The site on this LysR family transcriptional regulator from Pseudomonas aeruginosa posed a problem of mixed chemistry. Leucines, isoleucines and alanines offered a greasy surface, spread over helices and a proline-rich loop, but charged and polar groups lay among them. A binder had to cover the hydrocarbon without stranding those groups away from water.

Target sequence: MSIPRLPPLNAVRAFEAAARLGSYVAAAKALHVTQPAVGRHVRLLEDWLGARLFERTSRGVLLTPAGRQYYAALSTALQQIAEAGGQLSGA

Starting binder, an 81-residue minibinder: SAQAERLEKIAEIILENLAKTLSPEELRARGTTAITVLLALGYIPEGAGDGEEGERRSQRSAQRLYERMIRMLERVVARLN

The two are predicted to dock like this:
Amino acid sequence: MSIPRLPPLNAVRAFEAAARLGSYVAAAKALHVTQPAVGRHVRLLEDWLGARLFERTSRGVLLTPAGRQYYAALSTALQQIAEAGGQLSGA
Amino acid sequence: SAQAERLEKIAEIILENLAKTLSPEELRARGTTAITVLLALGYIPEGAGDGEEGERRSQRSAQRLYERMIRMLERVVARLN
Repeated sequence: MSIPRLPPLNAVRAFEAAARLGSYVAAAKALHVTQPAVGRHVRLLEDWLGARLFERTSRGVLLTPAGRQYYAALSTALQQIAEAGGQLSGA
Repeated sequence: SAQAERLEKIAEIILENLAKTLSPEELRARGTTAITVLLALGYIPEGAGDGEEGERRSQRSAQRLYERMIRMLERVVARLN
């Protein structure tokens, strides 16, 4: 099996924050970057995946069906990471 | 490094837990996603490095760790076959 490429990590971080917080502005604040940087990183992830993950509206950003699917996968992984970290650290 | 060892131990726990209930194909997909998220959100860049050069260095370091974790995933998958 060939080893899959790692996606741009800043792109994954930007998508996760924007999806969780519902806002590029809030994501930018949480990540300590500018709002345009969040937008650029999200577009990088969309290009990498070959799918649009957000729809931009006058009321903010909404996840597309592909965006909801990807975010659900990330959320599942995050829960598993938290559980594993607790097992390792004894917390 | 200590960070790499800690992240690899976390990855091993995740992959072994996933292996308990998933087919080899499901394990590959879910395991790869979990490894990616682990690095995206848990990997802390070492040393000084702002801007594009720091990002590139961090991504390259993470890529090497990712490759080790993917090899770990394949070993776990092989045990299911």

The binder's first helix lay against target residues from Q80 to L88. Its second reached across the site, from target A73 and I81 to L6 and V12, and its third followed the target's N-terminal loop. Every structure and every change in binding described here was computed, and none was measured. Substitutions always refer to the binder, and each candidate was made from the running best and compared with it.

## Candidate 1: K9D

K9D seemed not to matter for predicted binding. In the first helix, lysine had rested against target L88, and aspartate did too, although binder I10 lost its contact with that leucine. Tolerance of a reversed charge suggested that the charge here contributed little. The starting design remained the running best.

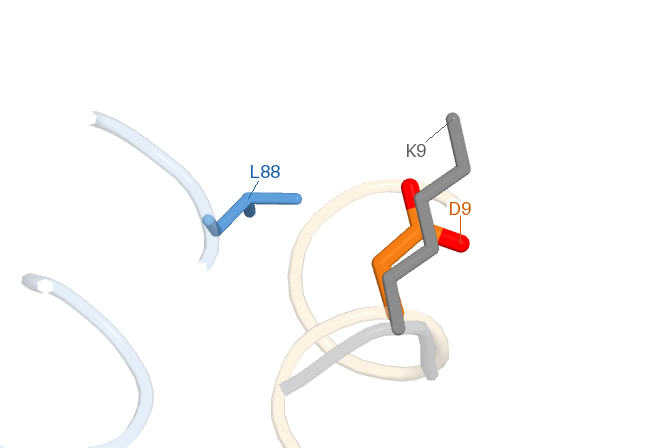
K9D beside target L88, with the old side chain in gray, the new one in orange and target residues in blue. Each close-up shows one of several predicted models, with close polar atoms joined by dashes; some don't hold up in repeat predictions, and the text doesn't count them.

## Candidate 2: A34K/E74N

With A34K/E74N, predicted affinity worsened, and the pair was dropped. In the second helix, A34 had only grazed target A77, Q80 and I81, whereas lysine lay against A77 and Q80 and hydrogen-bonded to the latter. In the third, N74 gave up the glutamate's contact with target M1. Binder N17 also lost its hydrogen bond to target Q87, while binder L18 and T33 lost contact with target Q80 and A73. The losses may have outweighed the new bond, but neither substitution could be blamed individually.

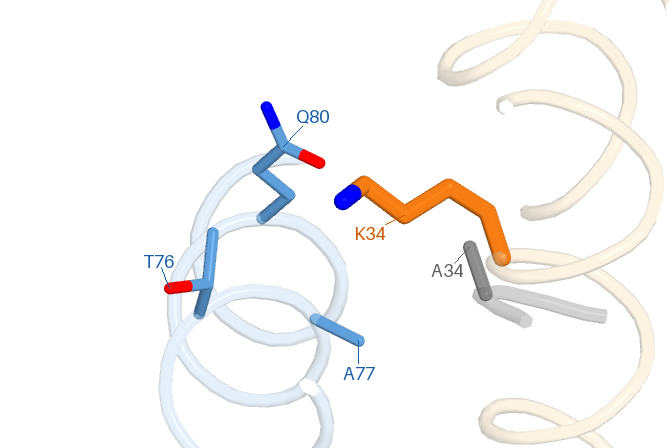
A34K with target T76, A77 and Q80.

## Candidate 3: V37A

What V37A produced in the model was essentially unaltered binding. Valine in the second helix had nestled among target L74, A77, L78 and I81, while alanine merely brushed L74, A77 and I81. Removing so much hydrophobic contact would normally carry a cost, and the contacts did not explain its absence. Valine was retained.

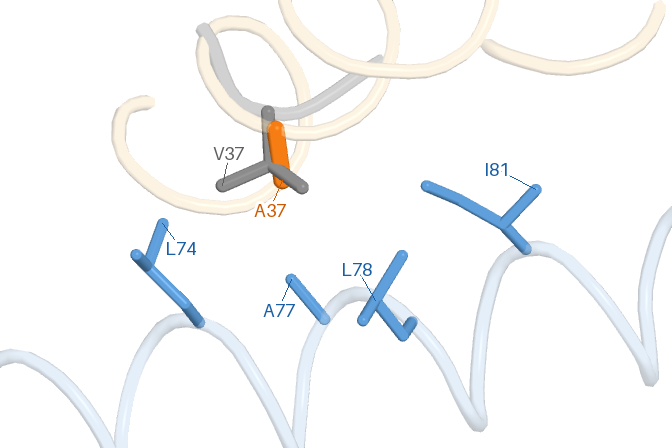
V37A among target L74, A77, L78 and I81.

## Candidate 4: T36I

T36I appeared to help predicted binding and became the running best. Threonine in the second helix had lain against target L6 and P7. Isoleucine kept only P7, and binder L39 also lost L6, so added contacts were not the explanation. Both side chains are beta-branched, but isoleucine has no hydroxyl, and pure hydrocarbon plausibly suited the neighboring proline ring better.

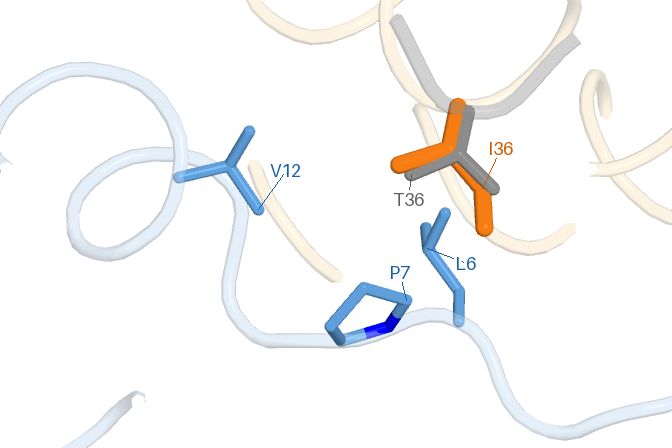
T36I near target L6, P7 and V12.

## Candidate 5: R30K

Predicted affinity fell with R30K, so arginine stayed. From the second helix it had lightly touched target T76 and Q80, whereas lysine made no lasting contact. Since both are positive, the difference may have lain in arginine's longer reach or broader hydrogen-bonding head, though such faint contacts were thin evidence.

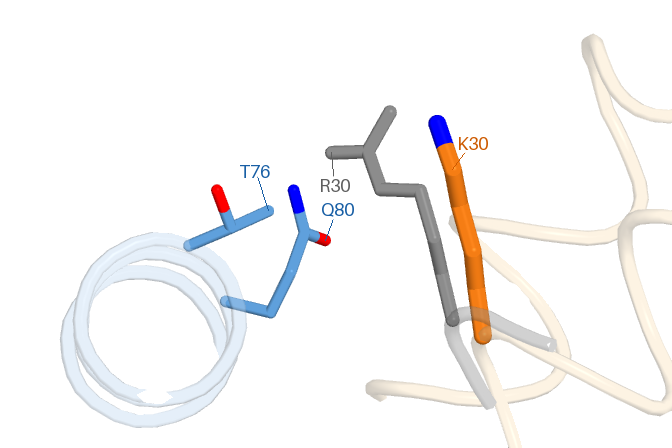
R30K near target T76 and Q80.

## Candidate 6: L41F

L41F gave tighter modelled binding and joined T36I in the running best. Leucine, late in the second helix, had been in contact with target L78. Phenylalanine kept that contact and extended to target R13 and E16. Charged side chains have hydrocarbon stems, and a flat ring probably covered these well. Elsewhere, binder I36 reached target W48, binder L39 regained target L6, and binder Q63 hydrogen-bonded to the L6 backbone.

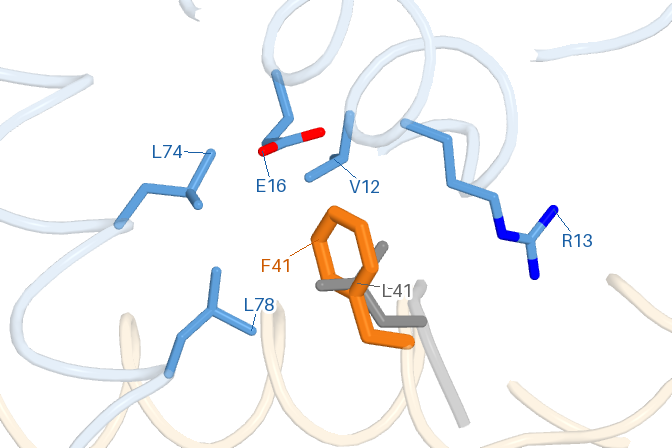
L41F with target V12, R13, E16, L74 and L78.

## Candidate 7: F41W/R71Q

F41W/R71Q seemed to hurt predicted binding and was set aside. Tryptophan preserved the phenylalanine's contacts with target R13, E16 and L78 and added V12. Position 71, in the third helix, had no stable contact with the target as either residue. The larger ring may have fitted awkwardly, or the arginine may have mattered indirectly, but the contacts did not settle the question.

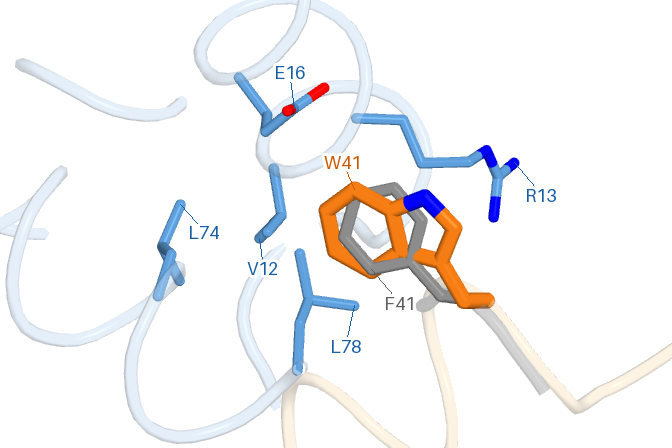
F41W with target V12, R13, E16, L74 and L78.

## Candidate 8: R30Q

With R30Q, predicted affinity was maintained, and the running best stood. Glutamine lost the arginine's light touch on target T76 but still grazed Q80. A positive charge therefore appeared unnecessary here, since a neutral amide served where lysine had not.

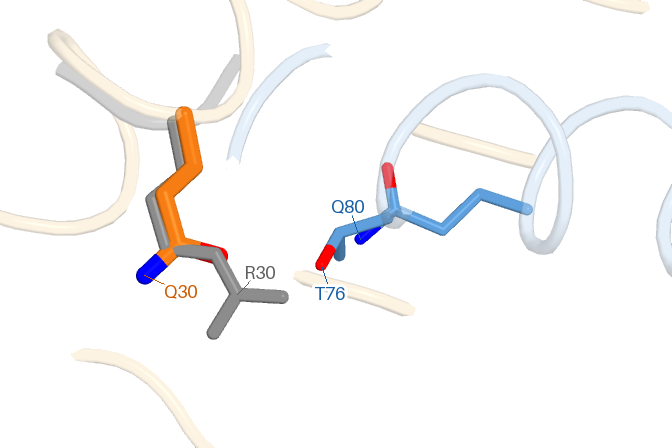
R30Q near target T76 and Q80.

## Candidate 9: A40W

The result of A40W was far weaker predicted binding, and it was rejected. Alanine in the second helix had sat against target V12, with its backbone hydrogen-bonded to target R13. Tryptophan contacted V12, R13 and E16, but that hydrogen bond disappeared. Binder F41 lost target R13 and E16, and binder I36 lost target W48. The indole seemed to displace its neighbors, suggesting that alanine's small size had allowed a close approach.

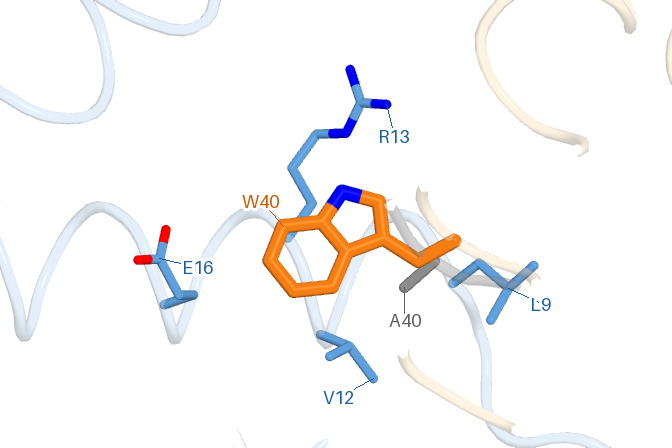
A40W with target L9, V12, R13 and E16.

## Candidate 10: R6Y/A62L

R6Y/A62L made little apparent difference to predicted binding and was not kept. Both turned glancing contacts into fuller ones, Y6 in the first helix against target L88, and L62 in the third against target L6 and L9. Binder I10 gained target A84 as binder I14 lost it, binder L39 lost target L6, and the hydrogen bond from binder N17 to target Q87 vanished. Gains and losses may have cancelled.

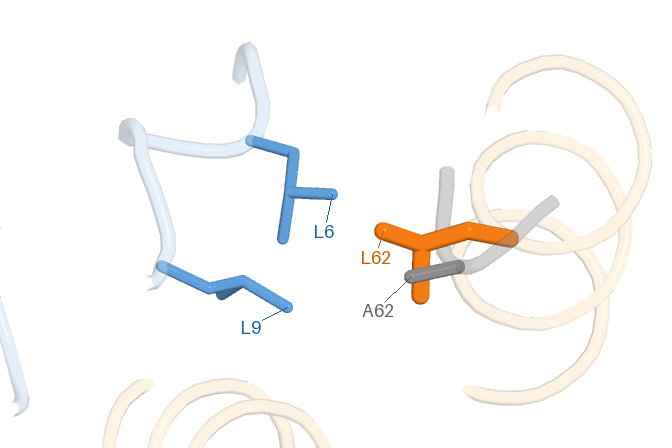
A62L beside target L6 and L9.

## Candidate 11: E55S

Computed affinity held steady with E55S. Glutamate in the third helix had hydrogen-bonded to target N10, and serine did the same, while binder L39 lost its contact with target L6. The asparagine's amide apparently accepted a neutral hydroxyl about as readily as a carboxylate. Glutamate remained in the running best.

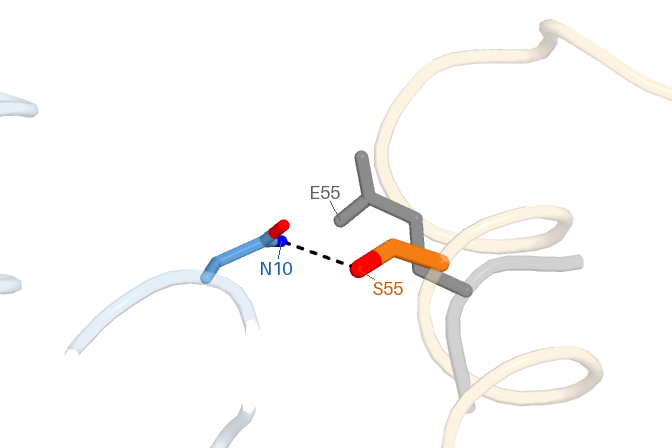
E55S beside target N10.

## Candidate 12: L39V

L39V produced weaker binding in the model and was discarded. Leucine in the second helix had fitted against target L6 and L9, which the shorter valine hardly reached. Binder I10 gained target G85 and binder A62 gained target L9, but binder N17 lost its hydrogen bond to target Q87. Hydrophobic character alone seemed insufficient here without the length to meet the target's leucines.

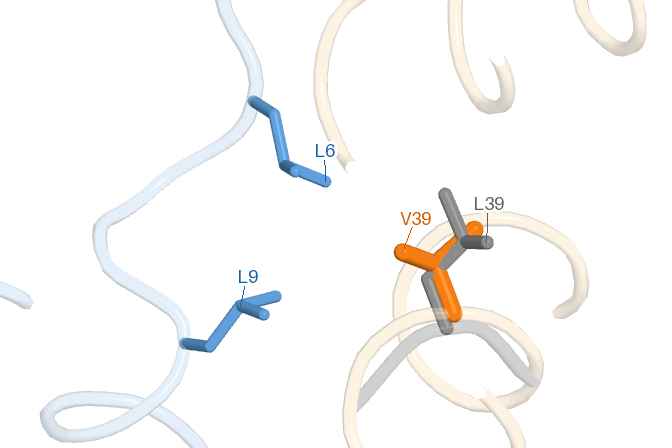
L39V beside target L6 and L9.

## Candidate 13: I10Q

I10Q appeared to harm predicted binding, and isoleucine was kept. Both residues lay against target L88 from the first helix, but with glutamine, binder I13 lost target Q87 and binder Q59 lost target P8. An amide is a poor partner for a leucine, so the contact probably persisted with less favorable chemistry.

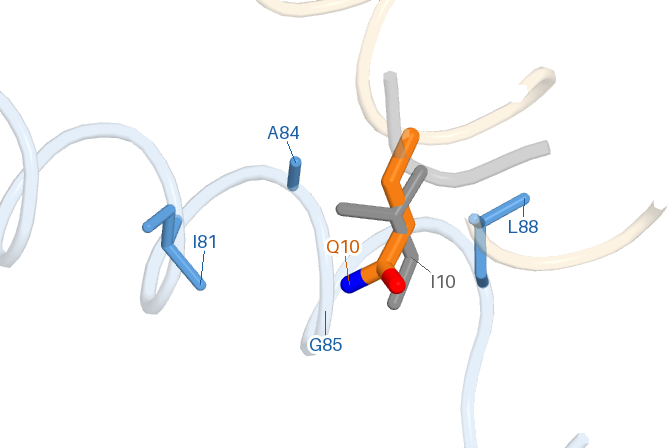
I10Q near target I81, A84, G85 and L88.

## Candidate 14: L15A/G42F

Predicted affinity improved with L15A/G42F, and both entered the running best. Position 15, in the first helix, made no lasting target contact before or after. Neither had G42, at the end of the second helix, but phenylalanine there settled against target L78 and I81. Binder F41 gave up L78, binder L39 lost target L6, and binder Q63 lost its hydrogen bond to the L6 backbone. Covering hydrophobic surface with the new ring was a plausible source of the gain, although neither substitution was tested alone.

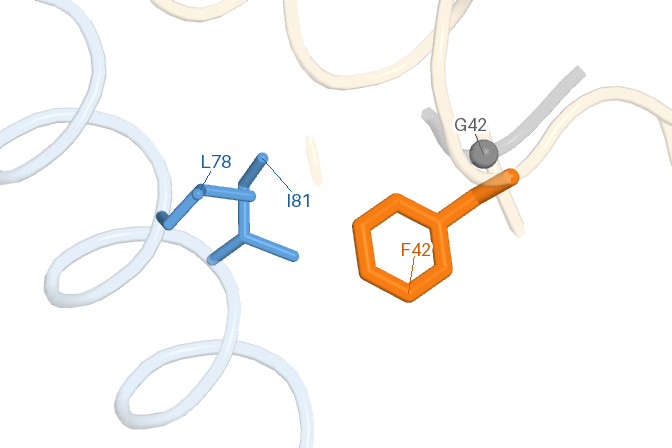
G42F with target L78 and I81.

## Candidate 15: K9R/F41M

K9R/F41M left modelled binding much as it was and was not carried forward. Arginine lay against target L88 as lysine had. Methionine kept the phenylalanine's contact with target E16 but lost R13, while binder L18 gained target Q80. With binder F42 now covering target L78, a ring at position 41 may have been dispensable, though the two substitutions could have offset each other.

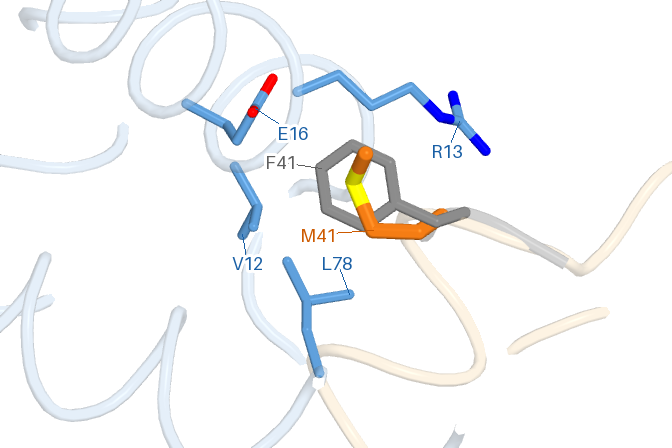
F41M with target V12, R13, E16 and L78.

## Candidate 16: I36K

I36K was predicted to hurt binding badly, and isoleucine stayed. It had contacted target P7 and W48, whereas lysine contacted L6 and P7. Binder Q59 lost target P8 but gained a hydrogen bond to the target's L6 backbone, and binder L39 and F41 regained target L6 and L78. Those additions evidently did not compensate for placing a charge in nonpolar surroundings, the likely cost. This reading also fitted the earlier preference for isoleucine over threonine.

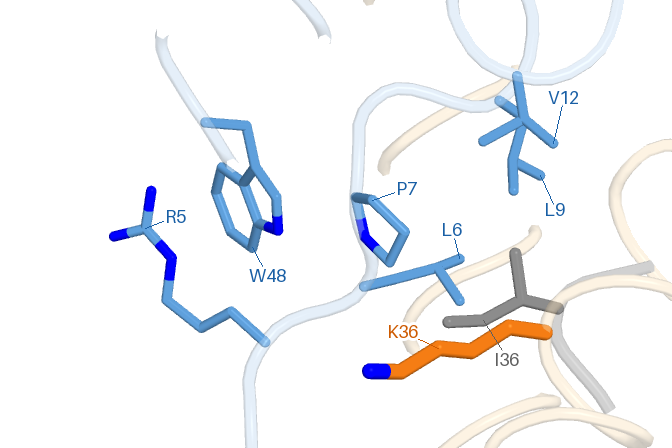
I36K with target R5, L6, P7, L9, V12 and W48.

## Candidate 17: L39K

With L39K, predicted affinity dropped steeply, so the running best was unchanged. Leucine had been touching target L9, and lysine touched both L6 and L9. Binder F41 and E67 gained target L78 and I3, but binder I36 lost target W48, and binder Q59 lost both target P8 and its hydrogen bond to the P7 backbone. Lysine had the reach that valine lacked, yet probably paid heavily to shed water from its charged tip among leucines.

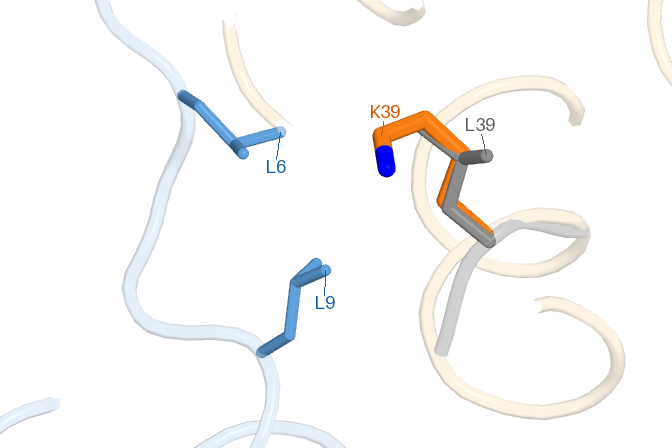
L39K beside target L6 and L9.

## Candidate 18: R30Q

What R30Q produced, now in the design carrying L15A/G42F, was again essentially unchanged predicted binding. Arginine had brushed target T76 and Q80, glutamine brushed only Q80, and binder L18 came into contact with Q80 as well. The tolerance for glutamine thus held in a second background, but arginine was retained.

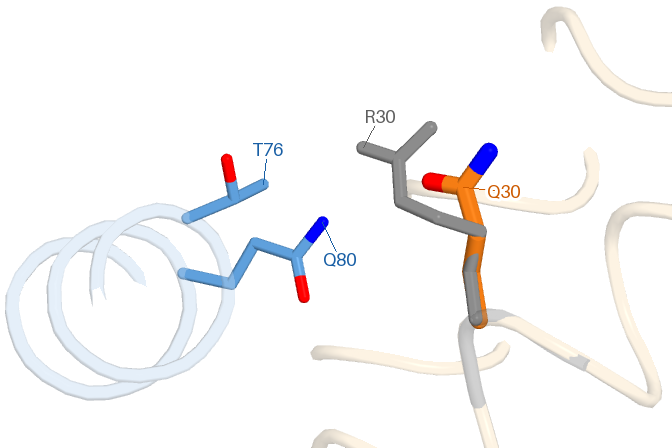
R30Q beside target T76 and Q80.

## Candidate 19: R30L

R30L seemed to weaken predicted binding and was not adopted. Leucine sat more firmly against target T76 than arginine had, but no longer touched Q80. Binder L18 and A34 gained target Q80 and A77, and binder Q63 recovered its hydrogen bond to the target's L6 backbone. Across this position, arginine and glutamine grazed Q80 while lysine and leucine did not, hinting that a polar contact with that amide was useful.

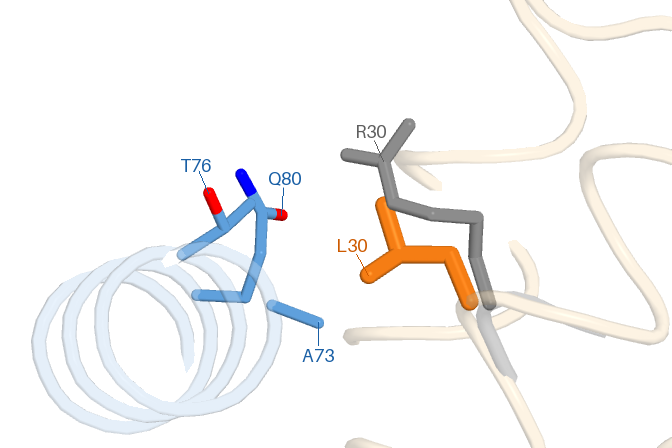
R30L with target A73, T76 and Q80.

## The resulting design

The overall best was candidate 14, which carried L15A/T36I/L41F/G42F. It was predicted to bind far better than the starting design, and its interface was modelled with confidence.

Final binder sequence: SAQAERLEKIAEIIAENLAKTLSPEELRARGTTAIIVLLAFFYIPEGAGDGEEGERRSQRSAQRLYERMIRMLERVVARLN

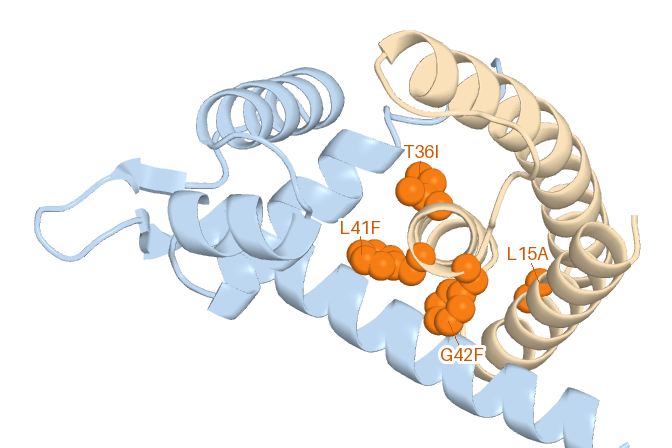
The whole final complex, with the target in pale blue, the binder in pale orange and side chains that differ from the start as orange spheres.

## What the target wanted

The predictions favored a hydrophobic second helix with side chains matched to the available space. Binder position 36 did best with isoleucine against target P7 and W48, position 39 with leucine against target L9, and position 40 with a small residue beside target V12 and R13. Phenylalanine at 41 suited target R13 and E16, although methionine was tolerated in a later pair. Phenylalanine at 42, introduced together with L15A, covered target L78 and I81. Binder V37 and L38 also met this surface, though 37 accepted alanine.

On the flanks, binder I10, I13 and I14 covered the target helix from Q80 to L88, with isoleucine preferred to glutamine at 10. Hydrogen bonds ran from binder N17 to target Q87, from E55 to target N10, and from Q59 and Y66 to the target's N-terminal backbone. Of these donors and acceptors only position 55 was varied, and serine served about equally well. Position 9 tolerated either charge, while 30 favored arginine or glutamine over lysine or leucine.

Above all, the predictions argued against lysine at 36 or 39 and tryptophan at 40, and less strongly against shortening 39 to valine. Added contacts were no guarantee of better predicted binding, which seemed to depend more on whether a side chain's size and polarity suited its surroundings.